Reshaping a minibinder against a HicB family antitoxin

The surface this binder covers has two neighbouring parts. One is a stretch of beta strands and loops, rich in threonine, histidine, glutamine and charged side chains. The other is a helix that presents aromatic rings flanked by acidic residues. Both belong to the target, a HicB family antitoxin from a type II toxin-antitoxin system of Bacillales.

Target sequence: MTILTYKGYTGVIDLDVDEGILHGEVVDLKDTITFQGETIPEMKKAFHDSVDDYLDFCASEGVQPEKPFSGNFMLRVGPRRHKFINKAALHSGESINVWASKKLMEAALDELEEVERHEKNDLEKV

The binder is a helical protein of 65 residues that lays its first helix along the strands and its third against the target's helix.

Starting binder: SERRRVLSAIADLREVFRRDSAGYLDDIRNAPSDADRDQLISNFAHRVRYVARNLDKLFKRLAAA

The two are predicted to dock like this:
Amino acid sequence: MTILTYKGYTGVIDLDVDEGILHGEVVDLKDTITFQGETIPEMKKAFHDSVDDYLDFCASEGVQPEKPFSGNFMLRVGPRRHKFINKAALHSGESINVWASKKLMEAALDELEEVERHEKNDLEKV
Amino acid sequence: SERRRVLSAIADLREVFRRDSAGYLDDIRNAPSDADRDQLISNFAHRVRYVARNLDKLFKRLAAA
């Protein structure tokens, strides 16, 4: 998976090619913004252009662009995981929100570090 | 080719709009207050205008291809 960032928006490129065309979408606005191209450089440009176009359209309508990240979202973990998460948070002396937010961020940073390492290797290989 | 890219973009936009519209309409129907409903309607209307503008641009590109 290739992840792109621009002006606070995140784009994801689907690496499964459909008739020689790559497909991408903005994840937090993924239902509204899509972009296409035949190469990774084209996809990066298409992503940037699509975000800029969306922002320009919002401005022309006098509408604030949708904020991609409110800081709030809902997780349905089930009763068993909820119990374990609560126990871990109590053990650490933190609320579930504080404990879980910290753990989620740590996991996200670990995942993104591996993605960045992979992308750097691919570029240097060529 | 330009034609293939435009047709692909139209298909993506159509699918995203179709996929999400039923959810929006349900949210509007089930809104807990008139104020929430008005905001949801406004958000949906803006989304429809954005999609319509993009389809117009795509059809113009298709005609030129």
């Amino acid at each position: 998976m290739t992840i792109l960032t621009y002006k606070g928006y995140t784009g994801v490129i689907d690496l499964d090619v459909d008739e020689g065309i790559l497909h991408g979408e903005v994840v937090d606005l993924k239902d509204t913004i899509t972009f296409q191209g035949e190469t990774i450089p084209e996809m990066k440009k298409a992503f940037h252009d699509s975000v800029d176009d969306y922002l320009d359209f919002c401005a022309s309508e006098g509408v604030q662009p949708e904020k991609p990240f409110s800081g709030n979202f809902m997780l349905r973990v089930g009763p068993r995981r909820h119990k374990f998460i609560n126990k871990a948070a109590l053990h650490s002396g933190e609320s579930i929100n504080v404990w879980a937010s910290k753990k989620l961020m740590e996991a996200a940073l670990d995942e993104l570090e591996e993605v960045e390492r992979h992308e750097k290797n691919d570029l240097e290989k060529v | 080719s330009e034609r293939r890219r435009v047709l692909s973009a139209i298909a993506d936009l159509r699918e995203v709009f179709r996929r999400d519209s039923a959810g929006y309409l349900d949210d509007i129907r089930n809104a807990p207050s008139d104020a929430d409903r008005d905001q949801l309607i406004s958000n949906f209307a803006h989304r429809v205008r954005y999609v319509a503008r993009n389809l117009d641009k795509l059809f113009k590109r298709l005609a030129a291809a």

Every effect described here comes from comparing the scores of modelled interfaces, so structures and outcomes alike are computed, not measured. Each variant is built on the best design so far, called the reference, and judged against it.

What does Tyr50→Val do in the binder's third helix, where the tyrosine rests against the target's Tyr54 and Phe57?

Prediction: The variant is far inferior by the score, and the binder can no longer be placed with confidence. A short, branched valine probably cannot reach across the two rings as tyrosine does.

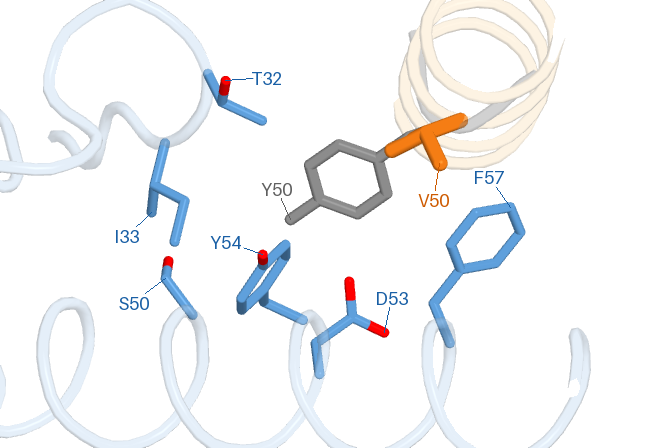
Tyr50→Val laid onto the reference pose, with the old side chain in gray, the new one in orange and target residues, including Tyr54 and Phe57, in blue. The close-ups each come from a single predicted structure, whose polar contacts are dashed; only those that persist from model to model count as bonds in the text.

How does Tyr50→Gly fare opposite the same two target rings?

Prediction: It too is far inferior by the score, with no reliable pose. Glycine offers no side chain for packing and tends to loosen helices, and either could contribute.

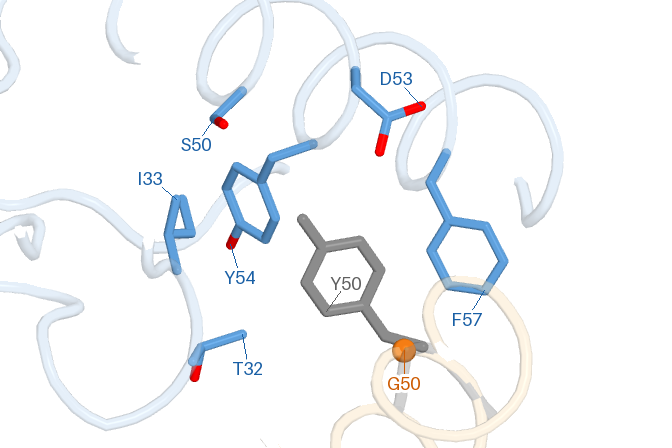
Tyr50→Gly laid onto the reference pose, beside the target's Tyr54 and Phe57.

What about Arg47→Thr, a turn away on the third helix, where the arginine only grazes the target's Asp31 and Thr32?

Prediction: By the score this variant is far inferior, and its placement becomes uncertain. Such light contact does not explain so large a loss, though attraction to Asp31 or threonine's poorer fit in helices may matter.

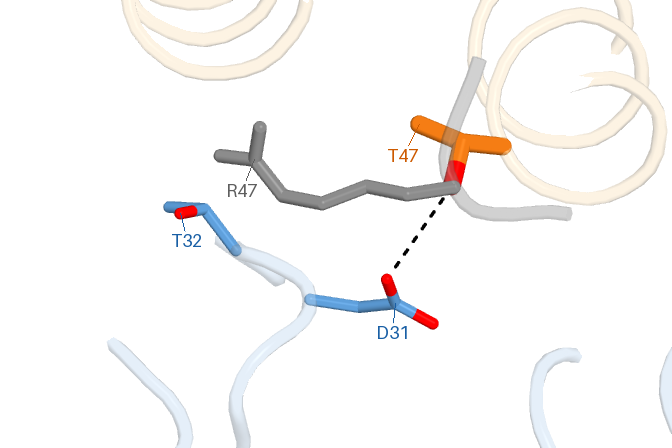
Arg47→Thr near the target's Asp31 and Thr32.

What happens when Arg47→Leu replaces that same arginine and Arg49→Tyr replaces one that forms a salt bridge with the target's Glu61?

Prediction: The pair is far inferior by the score and yields no trustworthy complex. Removing two positive charges that face acidic residues is a plausible cause, but their shares cannot be separated.

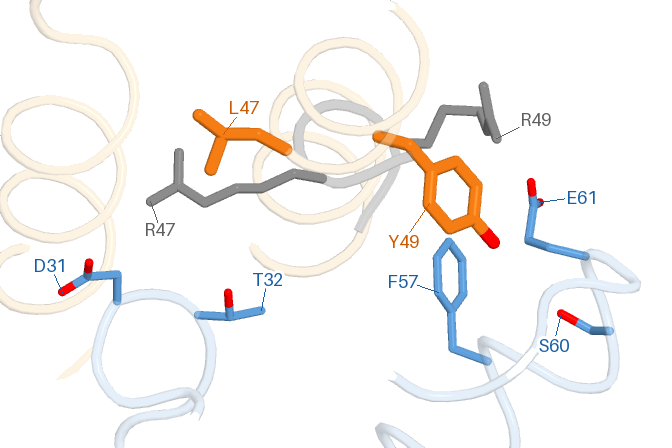
Arg47→Leu and Arg49→Tyr laid onto the reference pose, with the target's Asp31, Thr32 and Glu61.

Where does Tyr50→His lead, at the position that packs against the target's Tyr54 and Phe57?

Prediction: This variant is superior by the score and becomes the reference. His50 keeps the contact with Phe57. Elsewhere, the binder's Asp20 gains a hydrogen bond to the backbone of target Thr32, and the binder's Tyr24 both touches and hydrogen-bonds to target Asp31. Together with valine and glycine, this suggests that the position needs a flat ring, and that a smaller one may let the binder settle differently.

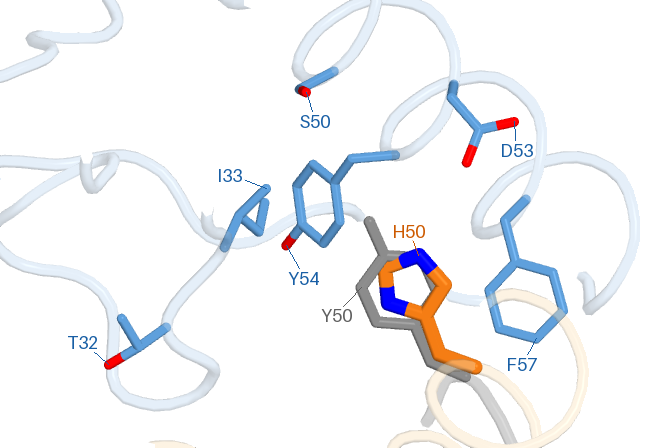
Tyr50→His among the target's Thr32, Tyr54 and Phe57.

What follows from Ala9→Lys in the first helix, where alanine sits against target Gln36, together with Asn30→Gln in the second, where asparagine just brushes target Arg76?

Prediction: The result is far inferior by the score, and no dependable pose emerges. A long, charged lysine may be hard to accommodate beside Gln36, although the glutamine cannot be ruled out.

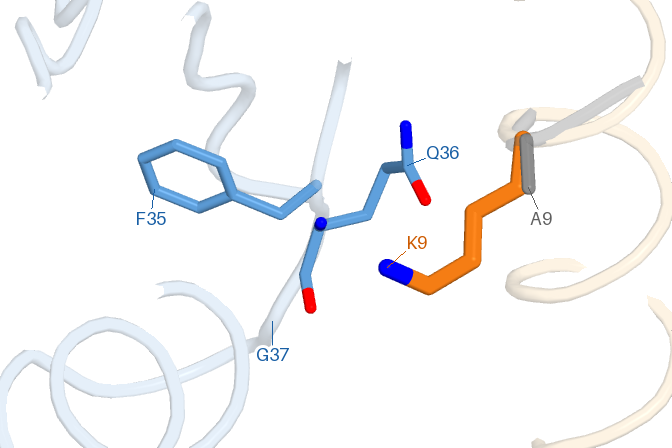
Ala9→Lys laid onto the reference pose, next to the target's Phe35, Gln36 and Gly37.

The binder's Asp12, in the first helix, hydrogen-bonds to the target's His23 and Gln36 and lies against His23 and Thr34. Its His46, in the third, contacts the target's Phe57, Cys58, Glu61 and Val63. How do Asp12→Gln and His46→Phe perform together?

Prediction: They are superior by the score, and both are carried forward. Gln12 keeps the packing and the bond to Gln36, but trades the His23 bond for one to the backbone of target Gly24. Phe46 adds the target's Asp31 and Tyr54 to its neighbours. Other contacts shift too: binder Ser8 now bonds to His23, while binder Arg19 and Asp20 each lose a bond to target Thr32. Longer reach at 12 and a greasier ring at 46 could both help, and this variant cannot tell them apart.

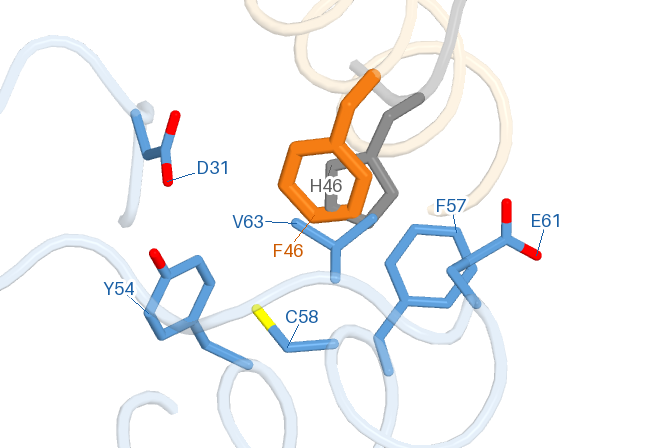
His46→Phe surrounded by the target's Asp31, Tyr54, Phe57, Cys58, Glu61 and Val63.

Binder Arg47 now lies against the target's Lys30 and Asp31 and forms a salt bridge with the latter, while binder Gly23 sits in a loop without lasting target contact. What comes of Gly23→Glu with Arg47→Thr?

Prediction: The combination is far inferior by the score, leaving the binder without a well-defined position. Since Arg47→Thr did comparable harm alone, it is the likelier cause.

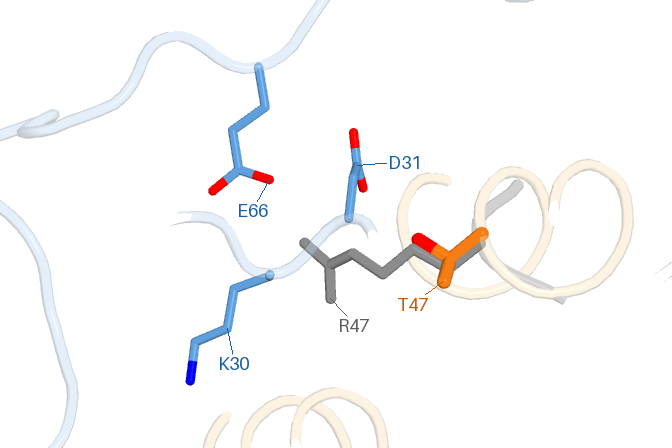
Arg47→Thr laid onto the reference pose, near the target's Lys30, Asp31 and Glu66.

In the binder's first helix, Ser8 hydrogen-bonds to target His23, and in its third, Val51 scarcely reaches target Thr32. What is the effect of Ser8→Ala with Val51→Ile?

Prediction: The variant is inferior by the score. Ala8 only skims target Ile21, and Ile51 makes no steady contact. Losing the serine's hydroxyl, and so its hydrogen bond, is a reasonable explanation, though neither substitution is tested alone.

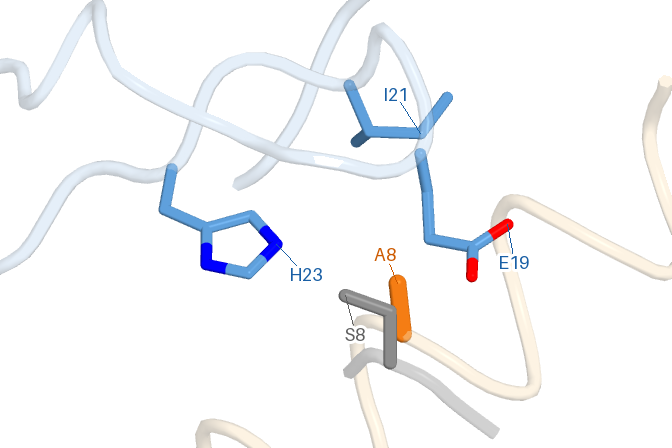
Ser8→Ala with the target's Glu19, Ile21 and His23.

How does the design respond to Asp20→Asn, late in the first helix, where the aspartate hydrogen-bonds to target Thr32?

Prediction: By the score it is superior, and Asn20 joins the reference. The asparagine still bonds to Thr32, adds a hydrogen bond to the backbone of target Leu29 and rests on target Lys30. Unlike a carboxylate, an amide can donate a hydrogen bond to a backbone carbonyl, which probably suits this loop. Shedding a negative charge near target Asp31 may also help.

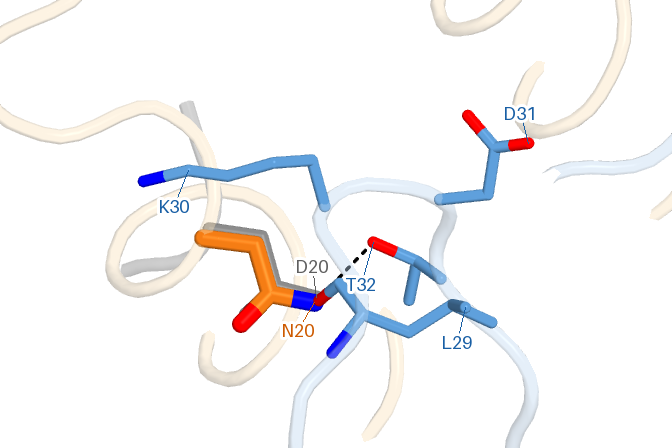
Asp20→Asn beside the target's Leu29, Lys30, Asp31 and Thr32.

The first helix's Val16 nestles against the target's Glu25, Thr32 and Thr34. What does Val16→Lys bring?

Prediction: Lysine is inferior by the score. It retains that packing and adds a salt bridge with Glu25, so the contacts do not explain the result. Perhaps partly burying a charge costs more than the bridge returns.

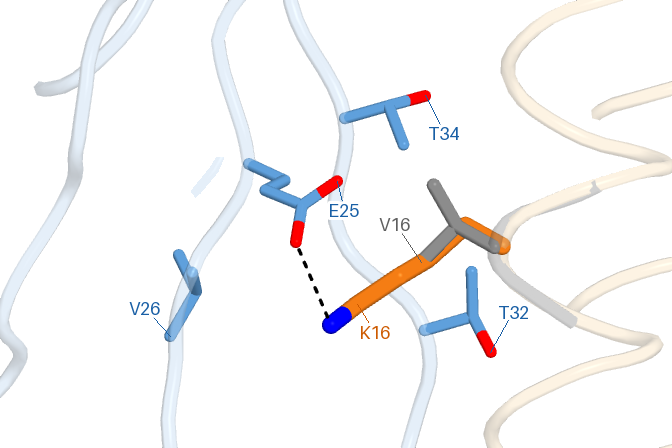
Val16→Lys facing the target's Glu25, Thr32 and Thr34.

Binder Ser8 now hydrogen-bonds to the target's Asp16 as well as His23, and Phe17, on the same binder helix, lightly touches target Thr32. What if Ser8→Glu is combined with Phe17→Ile?

Prediction: This pairing comes out inferior by the score. Ile17 packs against Thr32, but Glu8 loses the serine's bonds and sits near the like charges of target Asp16 and Glu19. The salt bridge from binder Arg47 to target Asp31 also goes. Repulsion at position 8 is a likely contributor, though it is not isolated.

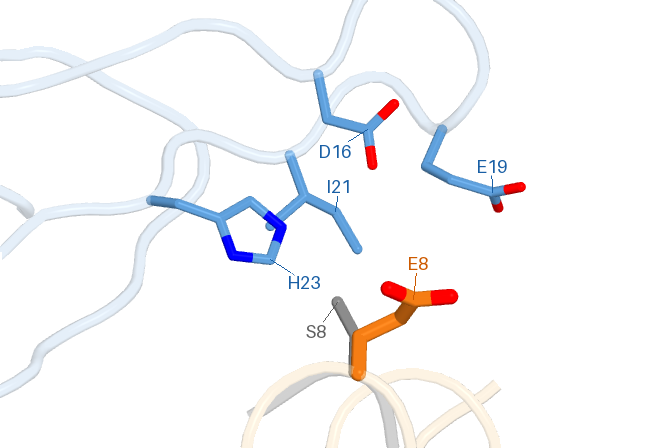
Ser8→Glu near the target's Asp16, Glu19, Ile21 and His23.

What does Asn20→Gln change, where the asparagine bonds to the target's Leu29 backbone and Thr32 and leans on its Lys30?

Prediction: The longer amide is inferior by the score. It keeps the hydrogen bonds but packs against Thr32 instead of Lys30, suggesting that asparagine's length fits the loop better.

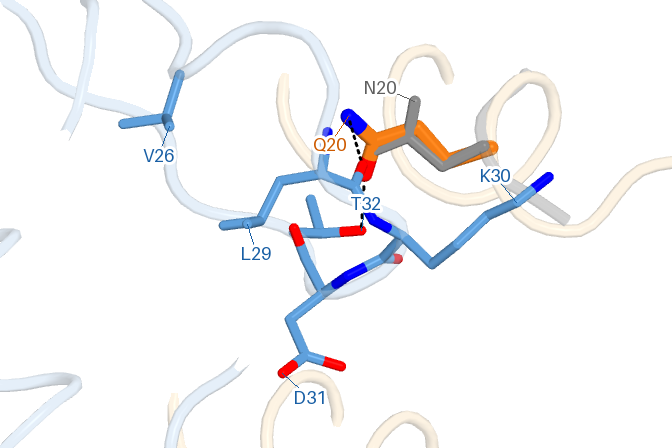
Asn20→Gln with the target's Leu29, Lys30 and Thr32.

On the binder's first helix, Arg5 lies across target Ile21 and forms a salt bridge with target Glu38, while Leu13 grazes the target's Thr32 and Thr34. How do Arg5→Gln and Leu13→Ala turn out?

Prediction: Together they are inferior by the score. Gln5 makes only glancing contacts, Ala13 still grazes the threonines, and some contacts elsewhere disappear, including binder Asn20's bond to Thr32. The lost salt bridge may be responsible, but the smaller residue at 13 could matter too.

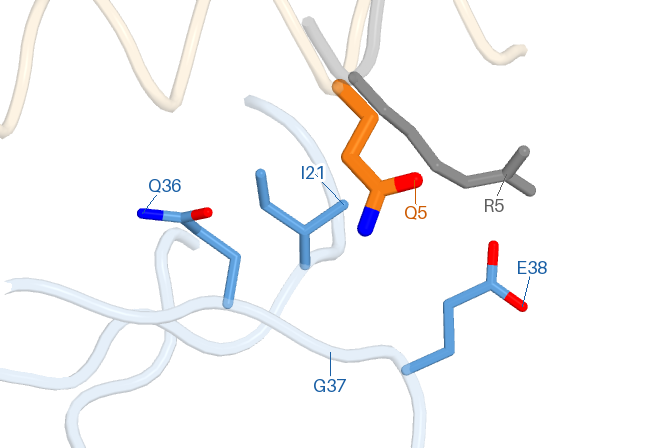
Arg5→Gln beside the target's Ile21, Gln36, Gly37 and Glu38.

In the third helix, the binder's Arg53 pairs with the target's Asp53 and lies against its Phe57. What is the outcome of Arg53→Glu?

Prediction: By the score, the variant is inferior. Glu53 still touches Phe57, but the salt bridge is gone, as is the one from binder Lys57 to the same aspartate. This acidic spot appears to favor positive partners.

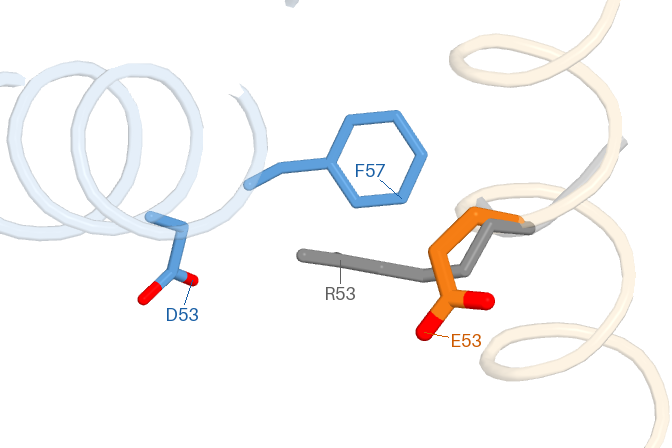
Arg53→Glu opposite the target's Asp53 and Phe57.

What about Ala9→His, at the first-helix position that contacts target Gln36?

Prediction: The two designs are about level by the score, so the reference keeps alanine. His9 hydrogen-bonds to target Thr34 and packs along Thr34, Phe35 and Gln36, while binder Ser8 loses its bond to target Asp16. The gains and the loss may cancel.

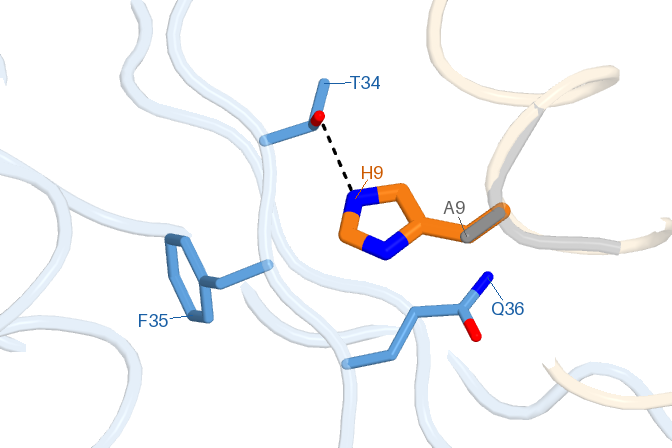
Ala9→His along the target's Thr34, Phe35 and Gln36.

The binder's Phe46 touches the target's Asp31, Tyr54, Phe57, Cys58, Glu61 and Val63. What happens when Phe46→His restores the starting residue?

Prediction: The reversion is inferior by the score, and phenylalanine stays. Histidine loses touch with Asp31 and Tyr54. This single substitution shows that Phe46 contributes in its own right, probably because a larger, nonpolar ring better fills this mostly hydrophobic patch.

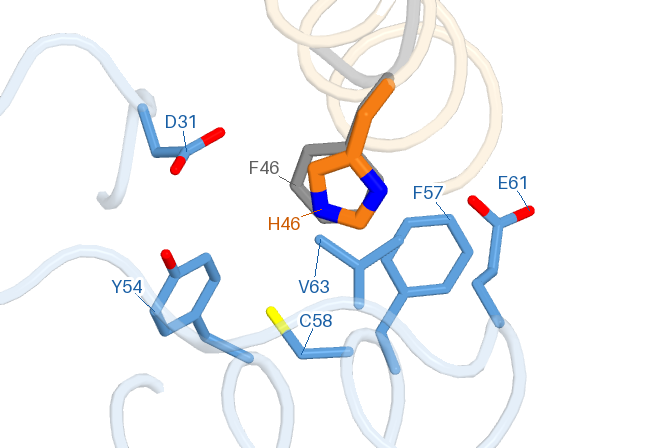
Phe46→His among the target's Asp31, Tyr54, Phe57, Cys58, Glu61 and Val63.

The best design overall carries Asp12→Gln, Asp20→Asn, His46→Phe and Tyr50→His. It is far superior to the start by the score, and its interface is predicted with confidence.

Final binder: SERRRVLSAIAQLREVFRRNSAGYLDDIRNAPSDADRDQLISNFAFRVRHVARNLDKLFKRLAAA

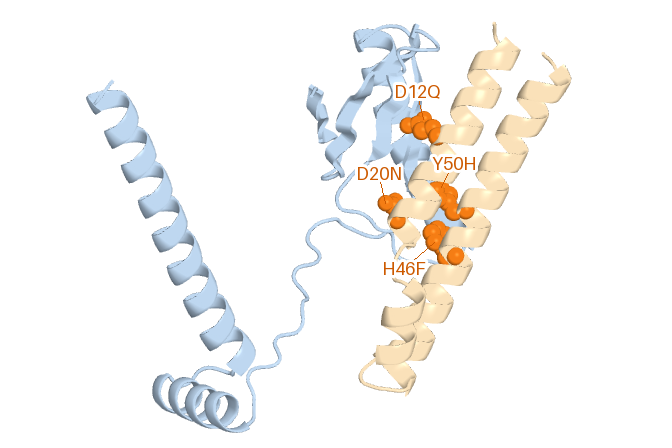
The final complex, with the target in pale blue, the binder in pale orange and the side chains that differ from the start as orange spheres.

Against the target's helix, the predictions favor rings framed by positive charges. Phenylalanine at binder position 46 and histidine at 50 cover the target's Tyr54 and Phe57, and in the final model the histidine also bonds to the backbone of target Thr32. Around them, binder Arg47 pairs with target Asp31, binder Arg49 with target Glu61, and binder Arg53 and Lys57 with target Asp53.

Along the strands and loops, the predictions favor neutral hydrogen-bonding side chains of suitable length, most clearly asparagine at binder position 20, with a compact, nonpolar valine at 16. Serine at 8, glutamine at 12 and a salt-bridging arginine at 5 also appear useful, though that evidence comes from paired substitutions.

The predictions weigh most heavily against removing the ring at 50 or the arginine at 47. They also disfavor glutamate at 53 and probably at 8, both near target acids, as well as lysine at 16 and possibly at 9. Extra contacts alone do not assure stronger predicted binding, so size and charge are best matched to each part of the surface.